Nanobody design against the C-terminal domain of chicken glutathione S-transferase

A valine on one helix of the target, the C-terminal domain of chicken glutathione S-transferase (GST), offers a small hydrophobic knob around which several side chains of a nanobody gather. The structures and outcomes described here are all model predictions, and none has been checked by experiment.

Target sequence: DLKERALIDMYVEGLADLYELIMMNVVQPADKKEEHLANALDKAANRYFPVFEKVLKDHGHDFLVGNKLSRADVHLLETILAVEESKPDALAKFPLLQSFKARTSNIPNIKKFLQPGSQRKPRL

Starting nanobody: QVQLVESGGGLVQPGGSLRLSCAASGFTARYIIMGWFRQDPGKEREFVAALLWNYPVTAYADSVKGRFTISRDNAKNTLYLQMNNPKPEDTAVYYCARIDGLATMLERENYAYWGQGTQVTVSS

Predicted starting complex, target first:
Amino acid sequence: DLKERALIDMYVEGLADLYELIMMNVVQPADKKEEHLANALDKAANRYFPVFEKVLKDHGHDFLVGNKLSRADVHLLETILAVEESKPDALAKFPLLQSFKARTSNIPNIKKFLQPGSQRKPRL
Amino acid sequence: QVQLVESGGGLVQPGGSLRLSCAASGFTARYIIMGWFRQDPGKEREFVAALLWNYPVTAYADSVKGRFTISRDNAKNTLYLQMNNPKPEDTAVYYCARIDGLATMLERENYAYWGQGTQVTVSS
């Protein structure tokens, strides 16, 4: 339980860093936006997504921590969706993340959270 | 269908205040950017301020920082521009505008939806 909480917190912190990087592209000036976006997408593809793909592969469960839904899963989904706004094929090399996205997006409480107009919070 | 309807324009004294409203509909996109532009006769529309709906991401033109505040009301689907301490140079037609997605909010060309405009006149 303490180990699981520590993993959840670690994953959430890492995902928040990438998520913020992606979101801040919307305030980049014209001469910087392409470089900023390319940097964010490179980190997603080469640093973050491989790590979470491996986490899912190593334990074989449907969720990142503890074989049950946690804040880490919601943050991973949010980050995936944000990356896909700019690069729709971002998960092409990550079949477990593809399955994770499909599965998690259909959880009823998550569906409500993802609806347009809902208030988005950094934490659940 | 997206509709944007501005209101609240009019005559204001220098140093006074005025609040513009933009009633919006069609909140079906995952990410929505809404903002305000203004236009003097014979000139191109100029960025004033924008926000990413339901996220703490905002941008302001340098000419209005500290005087204008952008905000929204989720319950009313309404975007606001609070104009404090307006100057004669702020006289313009103000337009509400919207992006569905995560394109940079600073570039007029990224905004697909526009309201009809509301005149703001700051008396000299």
């Amino acid at each position: 339980d303490l180990k699981e909480r520590a993993l959840i917190d670690m994953y959430v912190e890492g995902l928040a860093d990438l998520y913020e990087l992606i979101m801040m592209n919307v305030v980049q000036p014209a001469d910087k936006k392409e470089e900023h976006l390319a940097n964010a997408l490179d980190k997603a593809a080469n640093r973050y997504f491989p790590v979470f793909e491996k986490v899912l592969k190593d334990h074989g469960h449907d969720f990142l921590v503890g074989n049950k839904l946690s804040r880490a899963d919601v943050h991973l989904l949010e980050t995936i969706l944000a990356v896909e706004e700019s690069k729709p094929d971002a998960l092409a090399k990550f079949p477990l993340l593809q399955s994770f996205k499909a599965r998690t997006s259909n959880i009823p409480n998550i569906k409500k959270f993802l609806q347009p107009g809902s208030q988005r919070k950094p934490r659940l | 269908q997206v509709q944007l309807v501005e209101s609240g324009g009019g005559l204001v004294q220098p140093g006074g205040s005025l609040r513009l409203s933009c009633a919006a509909s069609g909140f079906t996109a995952r990410y929505i950017i809404m903002g305000w532009f203004r236009q003097d006769p014979g000139k191109e529309r100029e960025f004033v301020a924008a926000l990413l709906w339901n996220y703490p991401v905002t941008a302001y033109a340098d000419s209005v920082k500290g005087r204008f505040t952008i905000s929204r009301d989720n319950a009313k689907n309404t975007l606001y521009l609070q104009m404090n301490n307006p100057k004669p140079e702020d006289t313009a037609v103000y337009y509400c505008a919207r992006i569905d997605g995560l394109a940079t909010m600073l570039e007029r060309e990224n905004y697909a939806y526009w309201g009809q405009g509301t005149q703001v006149t700051v008396s000299s």

Residues are numbered sequentially along each chain, with no antibody numbering scheme. The valine is target Val26, and the starting nanobody meets it with Ile33 of CDR1 and Leu102, Thr104 and Met105 of CDR3. Each variant is made from, and compared with, the parent sequence, meaning the best design up to that point. All changes are in the nanobody.

1. Leu52→Lys in CDR2 with Thr104→Ala in CDR3 is predicted to diminish binding greatly. In the parent, Leu52 grazes target Met23, while Thr104 rests on target Val26 and hydrogen-bonds to the backbone of Val26 and Gln28. The variant has no reliable modelled position on the target. A charge beside methionine or the missing threonine hydroxyl could be responsible.

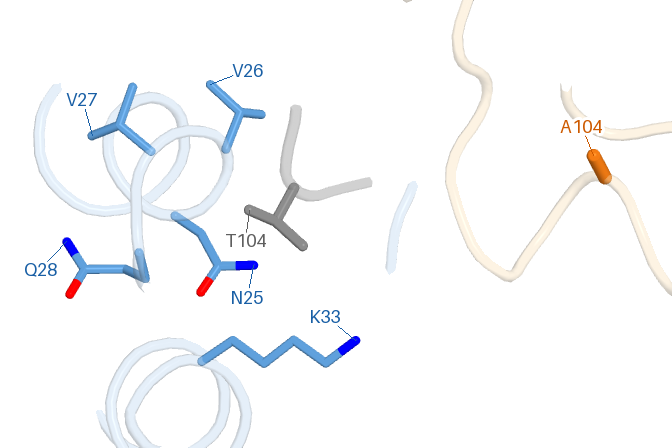
Thr104→Ala overlaid on the parent pose near target Val26, Val27 and Gln28, with the old side chain gray, the new one orange and target residues blue. These views use one predicted model apiece and draw its polar contacts as dashes; the discussion ignores those that don't recur across predictions.

2. With Ala29→Leu in CDR1, the nanobody is expected to be a much weaker binder. Either side chain only brushes target Pro116, and neighbouring Arg30 even gains a salt bridge to target Glu78. These contacts do not explain the loss.

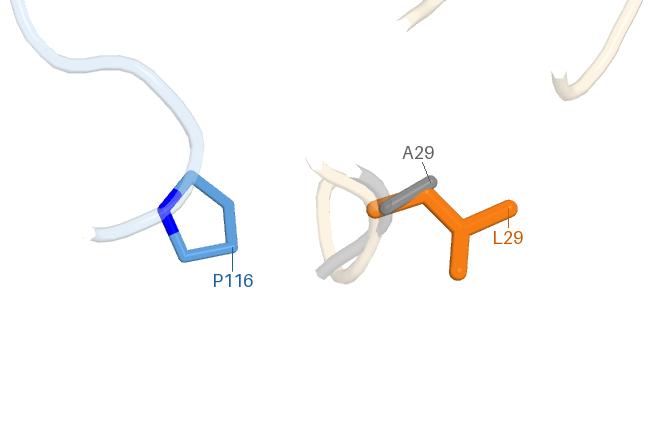
Ala29→Leu beside target Pro116.

3. Tyr31→His in CDR1 and Leu52→Phe in CDR2 sharply reduce predicted binding. Tyr31 lies against target Met23, Ala82 and Glu85 in the parent, but the variant cannot be placed with confidence. Histidine may cover that patch less well, or phenylalanine may crowd Met23; the pair does not separate these possibilities.

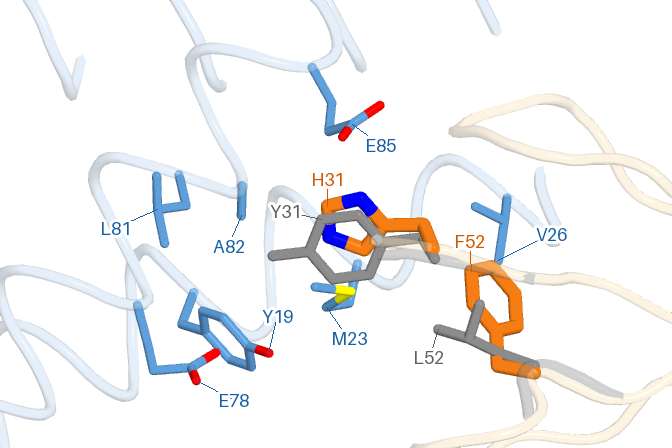
Tyr31→His and Leu52→Phe overlaid on the parent pose near target Met23, Ala82 and Glu85.

4. Glu107→Asp in CDR3 is predicted to diminish binding severely. The glutamate lies along target Lys33 and forms a salt bridge with it, whereas the aspartate keeps no consistent contact and the nanobody sits differently. The charge is the same, so the shorter reach is the likely problem.

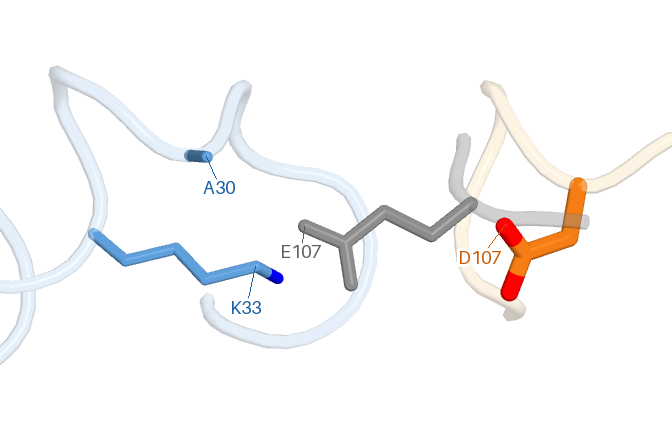
Glu107→Asp with target Ala30 and Lys33.

5. For Phe27→Tyr with Arg30→Gly, both in CDR1, predicted binding is greatly reduced. Phe27 hardly meets target Pro116, while Arg30 leans on target Leu81 and pairs with Glu85. No dependable complex emerges for the variant. Glycine removes that side chain and may loosen the loop, although the tyrosine could contribute too.

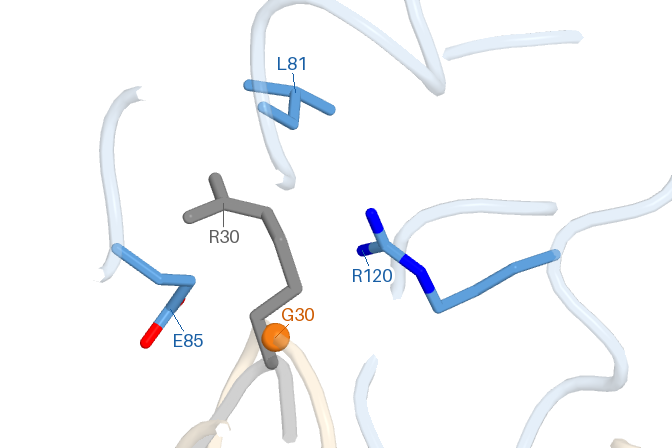
Arg30→Gly with target Leu81, Glu85 and Arg120.

6. Thr28→Ser with Ile33→Leu in CDR1 is expected to give a far weaker binder. In the parent, Thr28 skims target Pro116 and Ile33 presses on target Val26; the variant's placement is uncertain. Both changes are conservative, but both remove a β-branched side chain, which might alter the loop's shape or its fit to the valine.

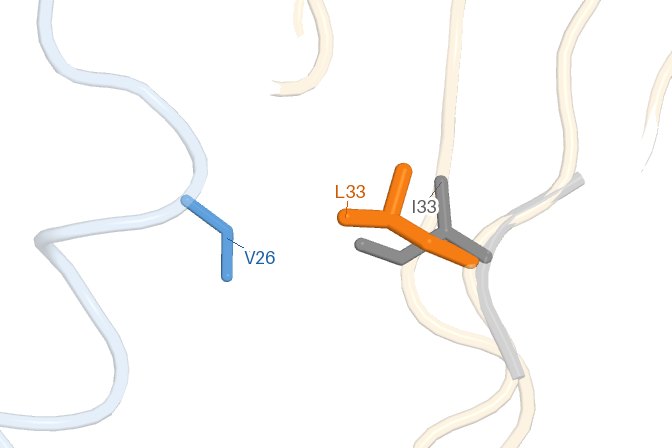
Ile33→Leu overlaid on the parent pose beside target Val26.

7. Predicted binding is much reduced by Tyr31→Ile in CDR1 with Leu102→Tyr in CDR3. The original residues both touch target Met23 and Glu85, with Tyr31 also reaching Ala82 and Leu102 reaching Val26. The variant finds no convincing pose. Moving the aromatic ring from one position to the other may spoil the fit across this shared surface.

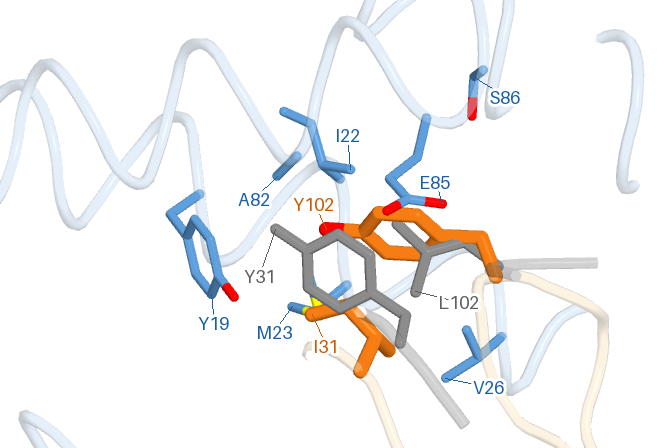
Leu102→Tyr and Tyr31→Ile with target Met23, Val26, Ala82 and Glu85.

8. Leu102→Phe alone is predicted to diminish binding greatly. Leucine fits among target Met23, Val26 and Glu85, whereas phenylalanine leaves the complex poorly defined. Both are hydrophobic, so size and shape probably matter here, which would also fit the tyrosine in variant 7.

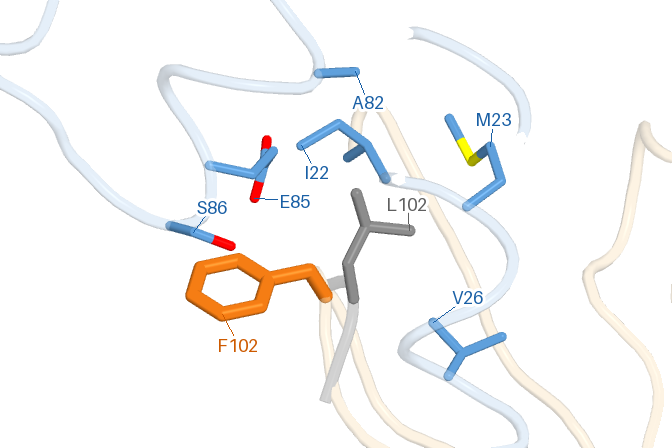
Leu102→Phe overlaid on the parent pose near target Met23, Val26 and Glu85.

9. Combining Ile33→Met with Leu102→Phe is expected to make a much weaker binder. Both parent residues touch target Val26, and the variant has no trustworthy pose. Phe102 suffices for a large predicted loss, so all that can be said of methionine is that it brings no rescue.

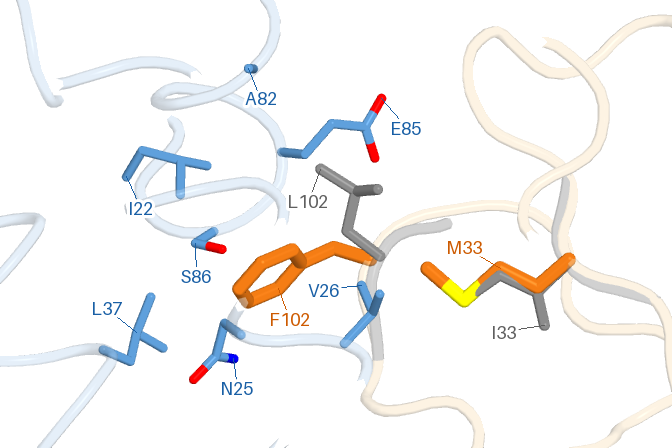
Leu102→Phe and Ile33→Met overlaid on the parent pose near target Ile22, Val26 and Glu85.

10. With Leu52→Trp in CDR2, predicted binding is sharply reduced. Leucine makes only a glancing contact with target Met23, yet tryptophan leaves the nanobody without a reliable placement. There may be little spare room here, an idea consistent with the longer lysine and bulkier phenylalanine in variants 1 and 3.

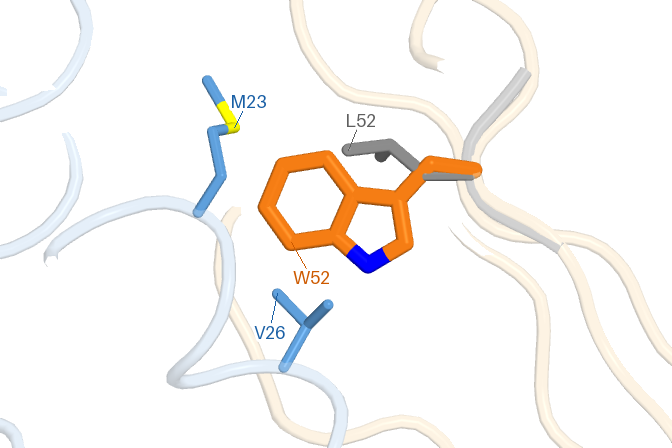
Leu52→Trp overlaid on the parent pose near target Met23 and Val26.

11. Thr28→Ile in CDR1 with Gly101→Pro in CDR3 is predicted to diminish binding severely. The parent residues only brush target Pro116 and Glu85, respectively, and the variant's pose is unresolved. Proline could distort the backbone just before Leu102, but its effect is not isolated.

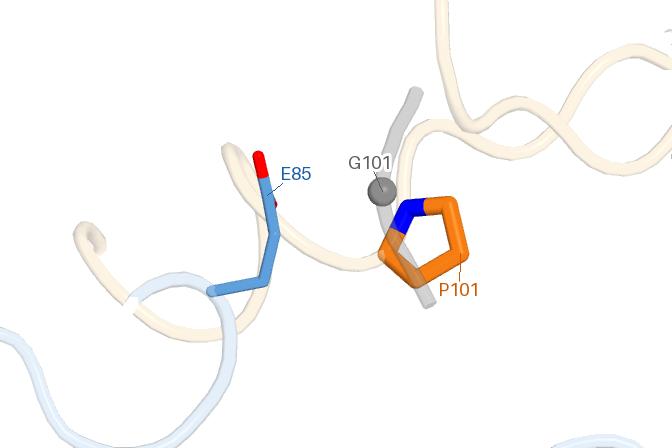
Gly101→Pro overlaid on the parent pose beside target Glu85.

12. For Arg30→Trp in CDR1 with Tyr55→Glu in CDR2, predicted binding is essentially unchanged. Trp30 gives up the salt bridge to target Glu85, keeps Leu81 and extends to Leu114 and Arg120. Glu55 retains the tyrosine's hydrogen bond and packing with target Tyr19, loses Arg120 and picks up Met23. Gains and losses may cancel, or each change may be neutral.

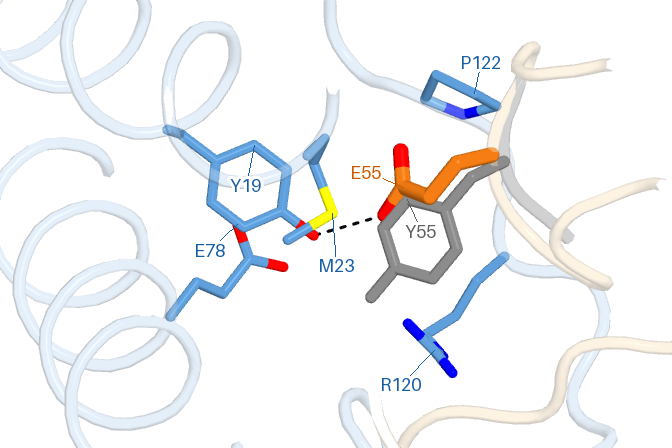
Tyr55→Glu with target Tyr19, Met23 and Arg120.

13. Leu106→Gln in CDR3 is expected to give a weaker binder. Leucine rests against target Val27, while glutamine makes no lasting contact and the pose shifts. A flexible polar amide is probably a poor partner for this hydrophobic side chain.

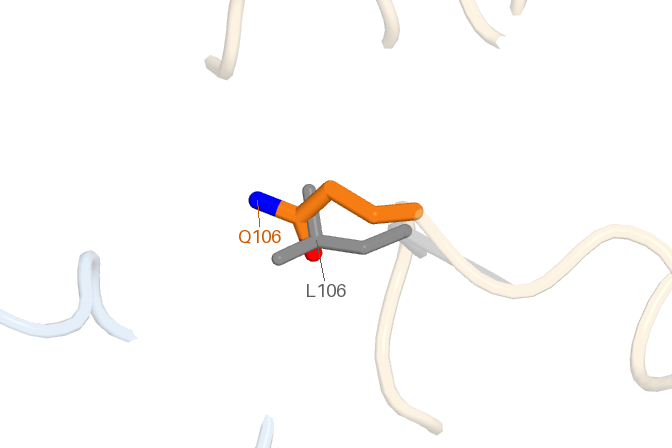
Leu106→Gln, with the parent nanobody overlaid on the variant's pose.

14. Predicted binding is greatly reduced with Arg30→Phe in CDR1. The arginine's contacts with target Leu81 and Glu85 give way to a complex that cannot be modelled confidently. Losing the salt bridge is an incomplete explanation, because variant 12 manages without it, albeit with a different ring and a second change.

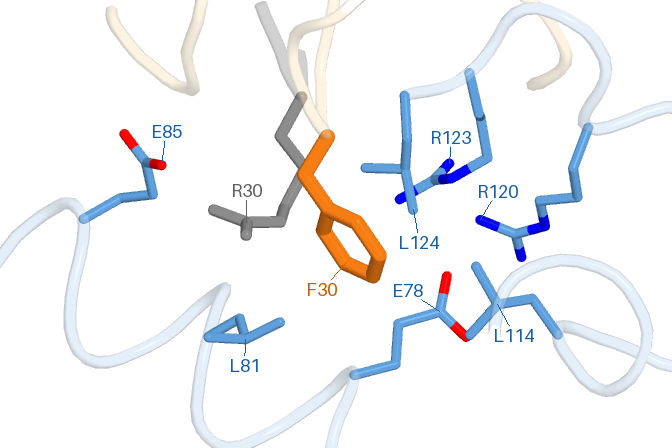
Arg30→Phe with target Glu78, Leu81, Glu85 and Leu114.

15. Gly101→Lys in CDR3 is predicted to diminish binding. Glycine sits at the fringe of target Glu85, but lysine forms no persistent contact despite its complementary charge. Glycine's small size or backbone freedom may suit this loop, as variant 11 also hints.

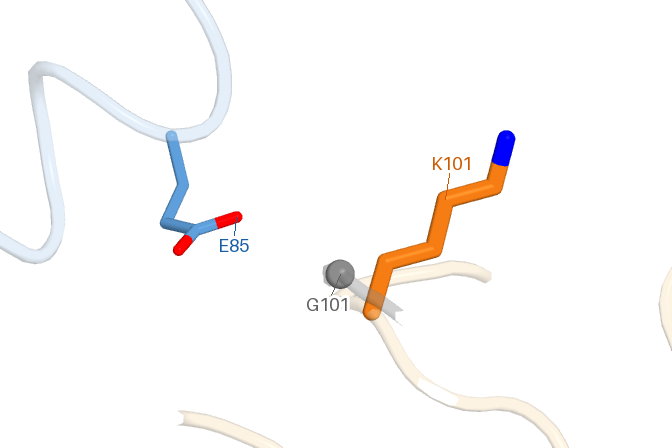
Gly101→Lys beside target Glu85.

16. Tyr55→Pro in CDR2 is predicted to boost binding. Tyrosine lies against target Tyr19 and Arg120 and hydrogen-bonds to them, whereas proline nestles against Tyr19 and Met23 without those bonds. Its compact nonpolar ring may suit that surface and steady the loop. This variant becomes the parent sequence.

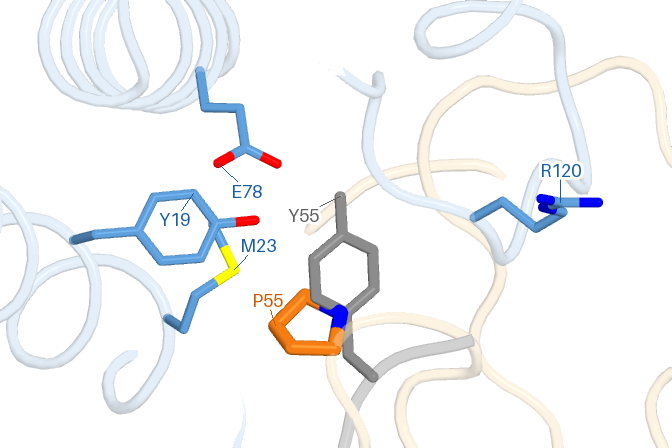
Tyr55→Pro with target Tyr19, Met23 and Arg120.

17. With Ala103→Leu and Leu106→Tyr in CDR3, the nanobody is expected to be a stronger binder. Position 103 only grazes target Val26 before and after. Tyr106 keeps the leucine's contact with target Val27, hydrogen-bonds to its backbone and spreads onto Gln28 and Pro29, while Thr104 loses its hydrogen bond to the Val26 backbone. The broad tyrosine ring is a plausible source of the gain, though neither change is tested alone. Both are carried forward.

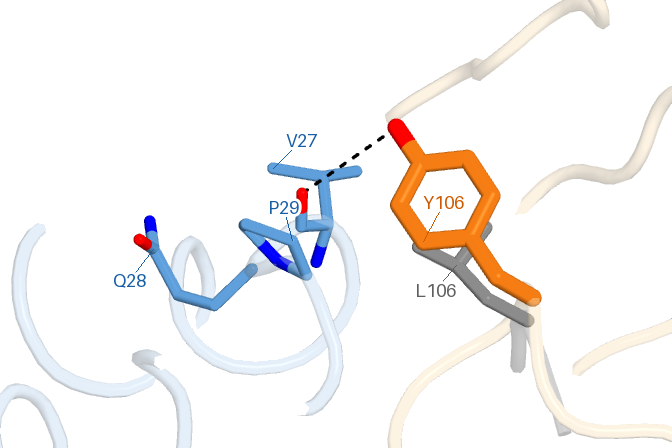
Leu106→Tyr with target Val27, Gln28 and Pro29.

The best design overall carries Tyr55→Pro, Ala103→Leu and Leu106→Tyr. Its interface is modelled with confidence, and it is expected to be a much stronger binder than the starting nanobody.

Final nanobody: QVQLVESGGGLVQPGGSLRLSCAASGFTARYIIMGWFRQDPGKEREFVAALLWNPPVTAYADSVKGRFTISRDNAKNTLYLQMNNPKPEDTAVYYCARIDGLLTMYERENYAYWGQGTQVTVSS

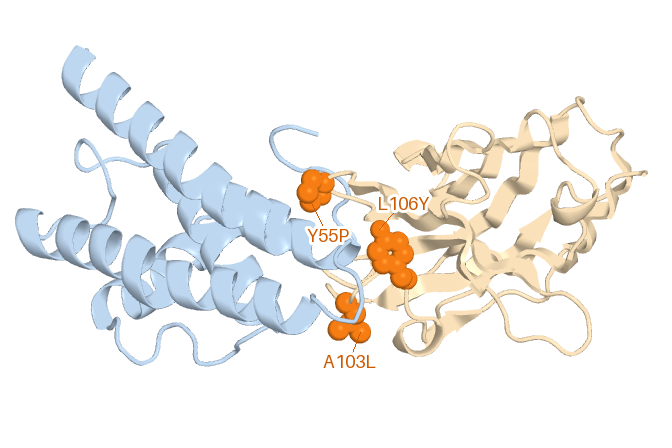
The whole final complex, with the target pale blue, the nanobody pale orange and the side chains that differ from the start as orange spheres.

The predictions favor a close, largely hydrophobic fit around target Met23, Val26 and Val27. Nanobody Tyr31, Ile33, Leu102, Thr104 and Met105 supply it, with a backbone hydrogen bond between Met105 and target Val26. The evidence for keeping leucine at 102 is direct, while that for Tyr31, Ile33 and Thr104 comes from paired changes, and Met105 is never varied.

Around this core, the predictions favor a compact proline at 55 against target Tyr19 and Met23, and a tyrosine at 106, accompanied by Leu103, over target Val27 to Pro29. Position 107 needs an acid long enough to reach target Lys33. Arg30 remains against target Leu81, although its salt bridge is absent from the final model.

The changes to avoid are aromatic rings at 52 or 102, phenylalanine at 30, glutamine at 106 and aspartate at 107. Light contact does not imply spare room: the predictions favor leaving Ala29, Leu52 and Gly101 as they are.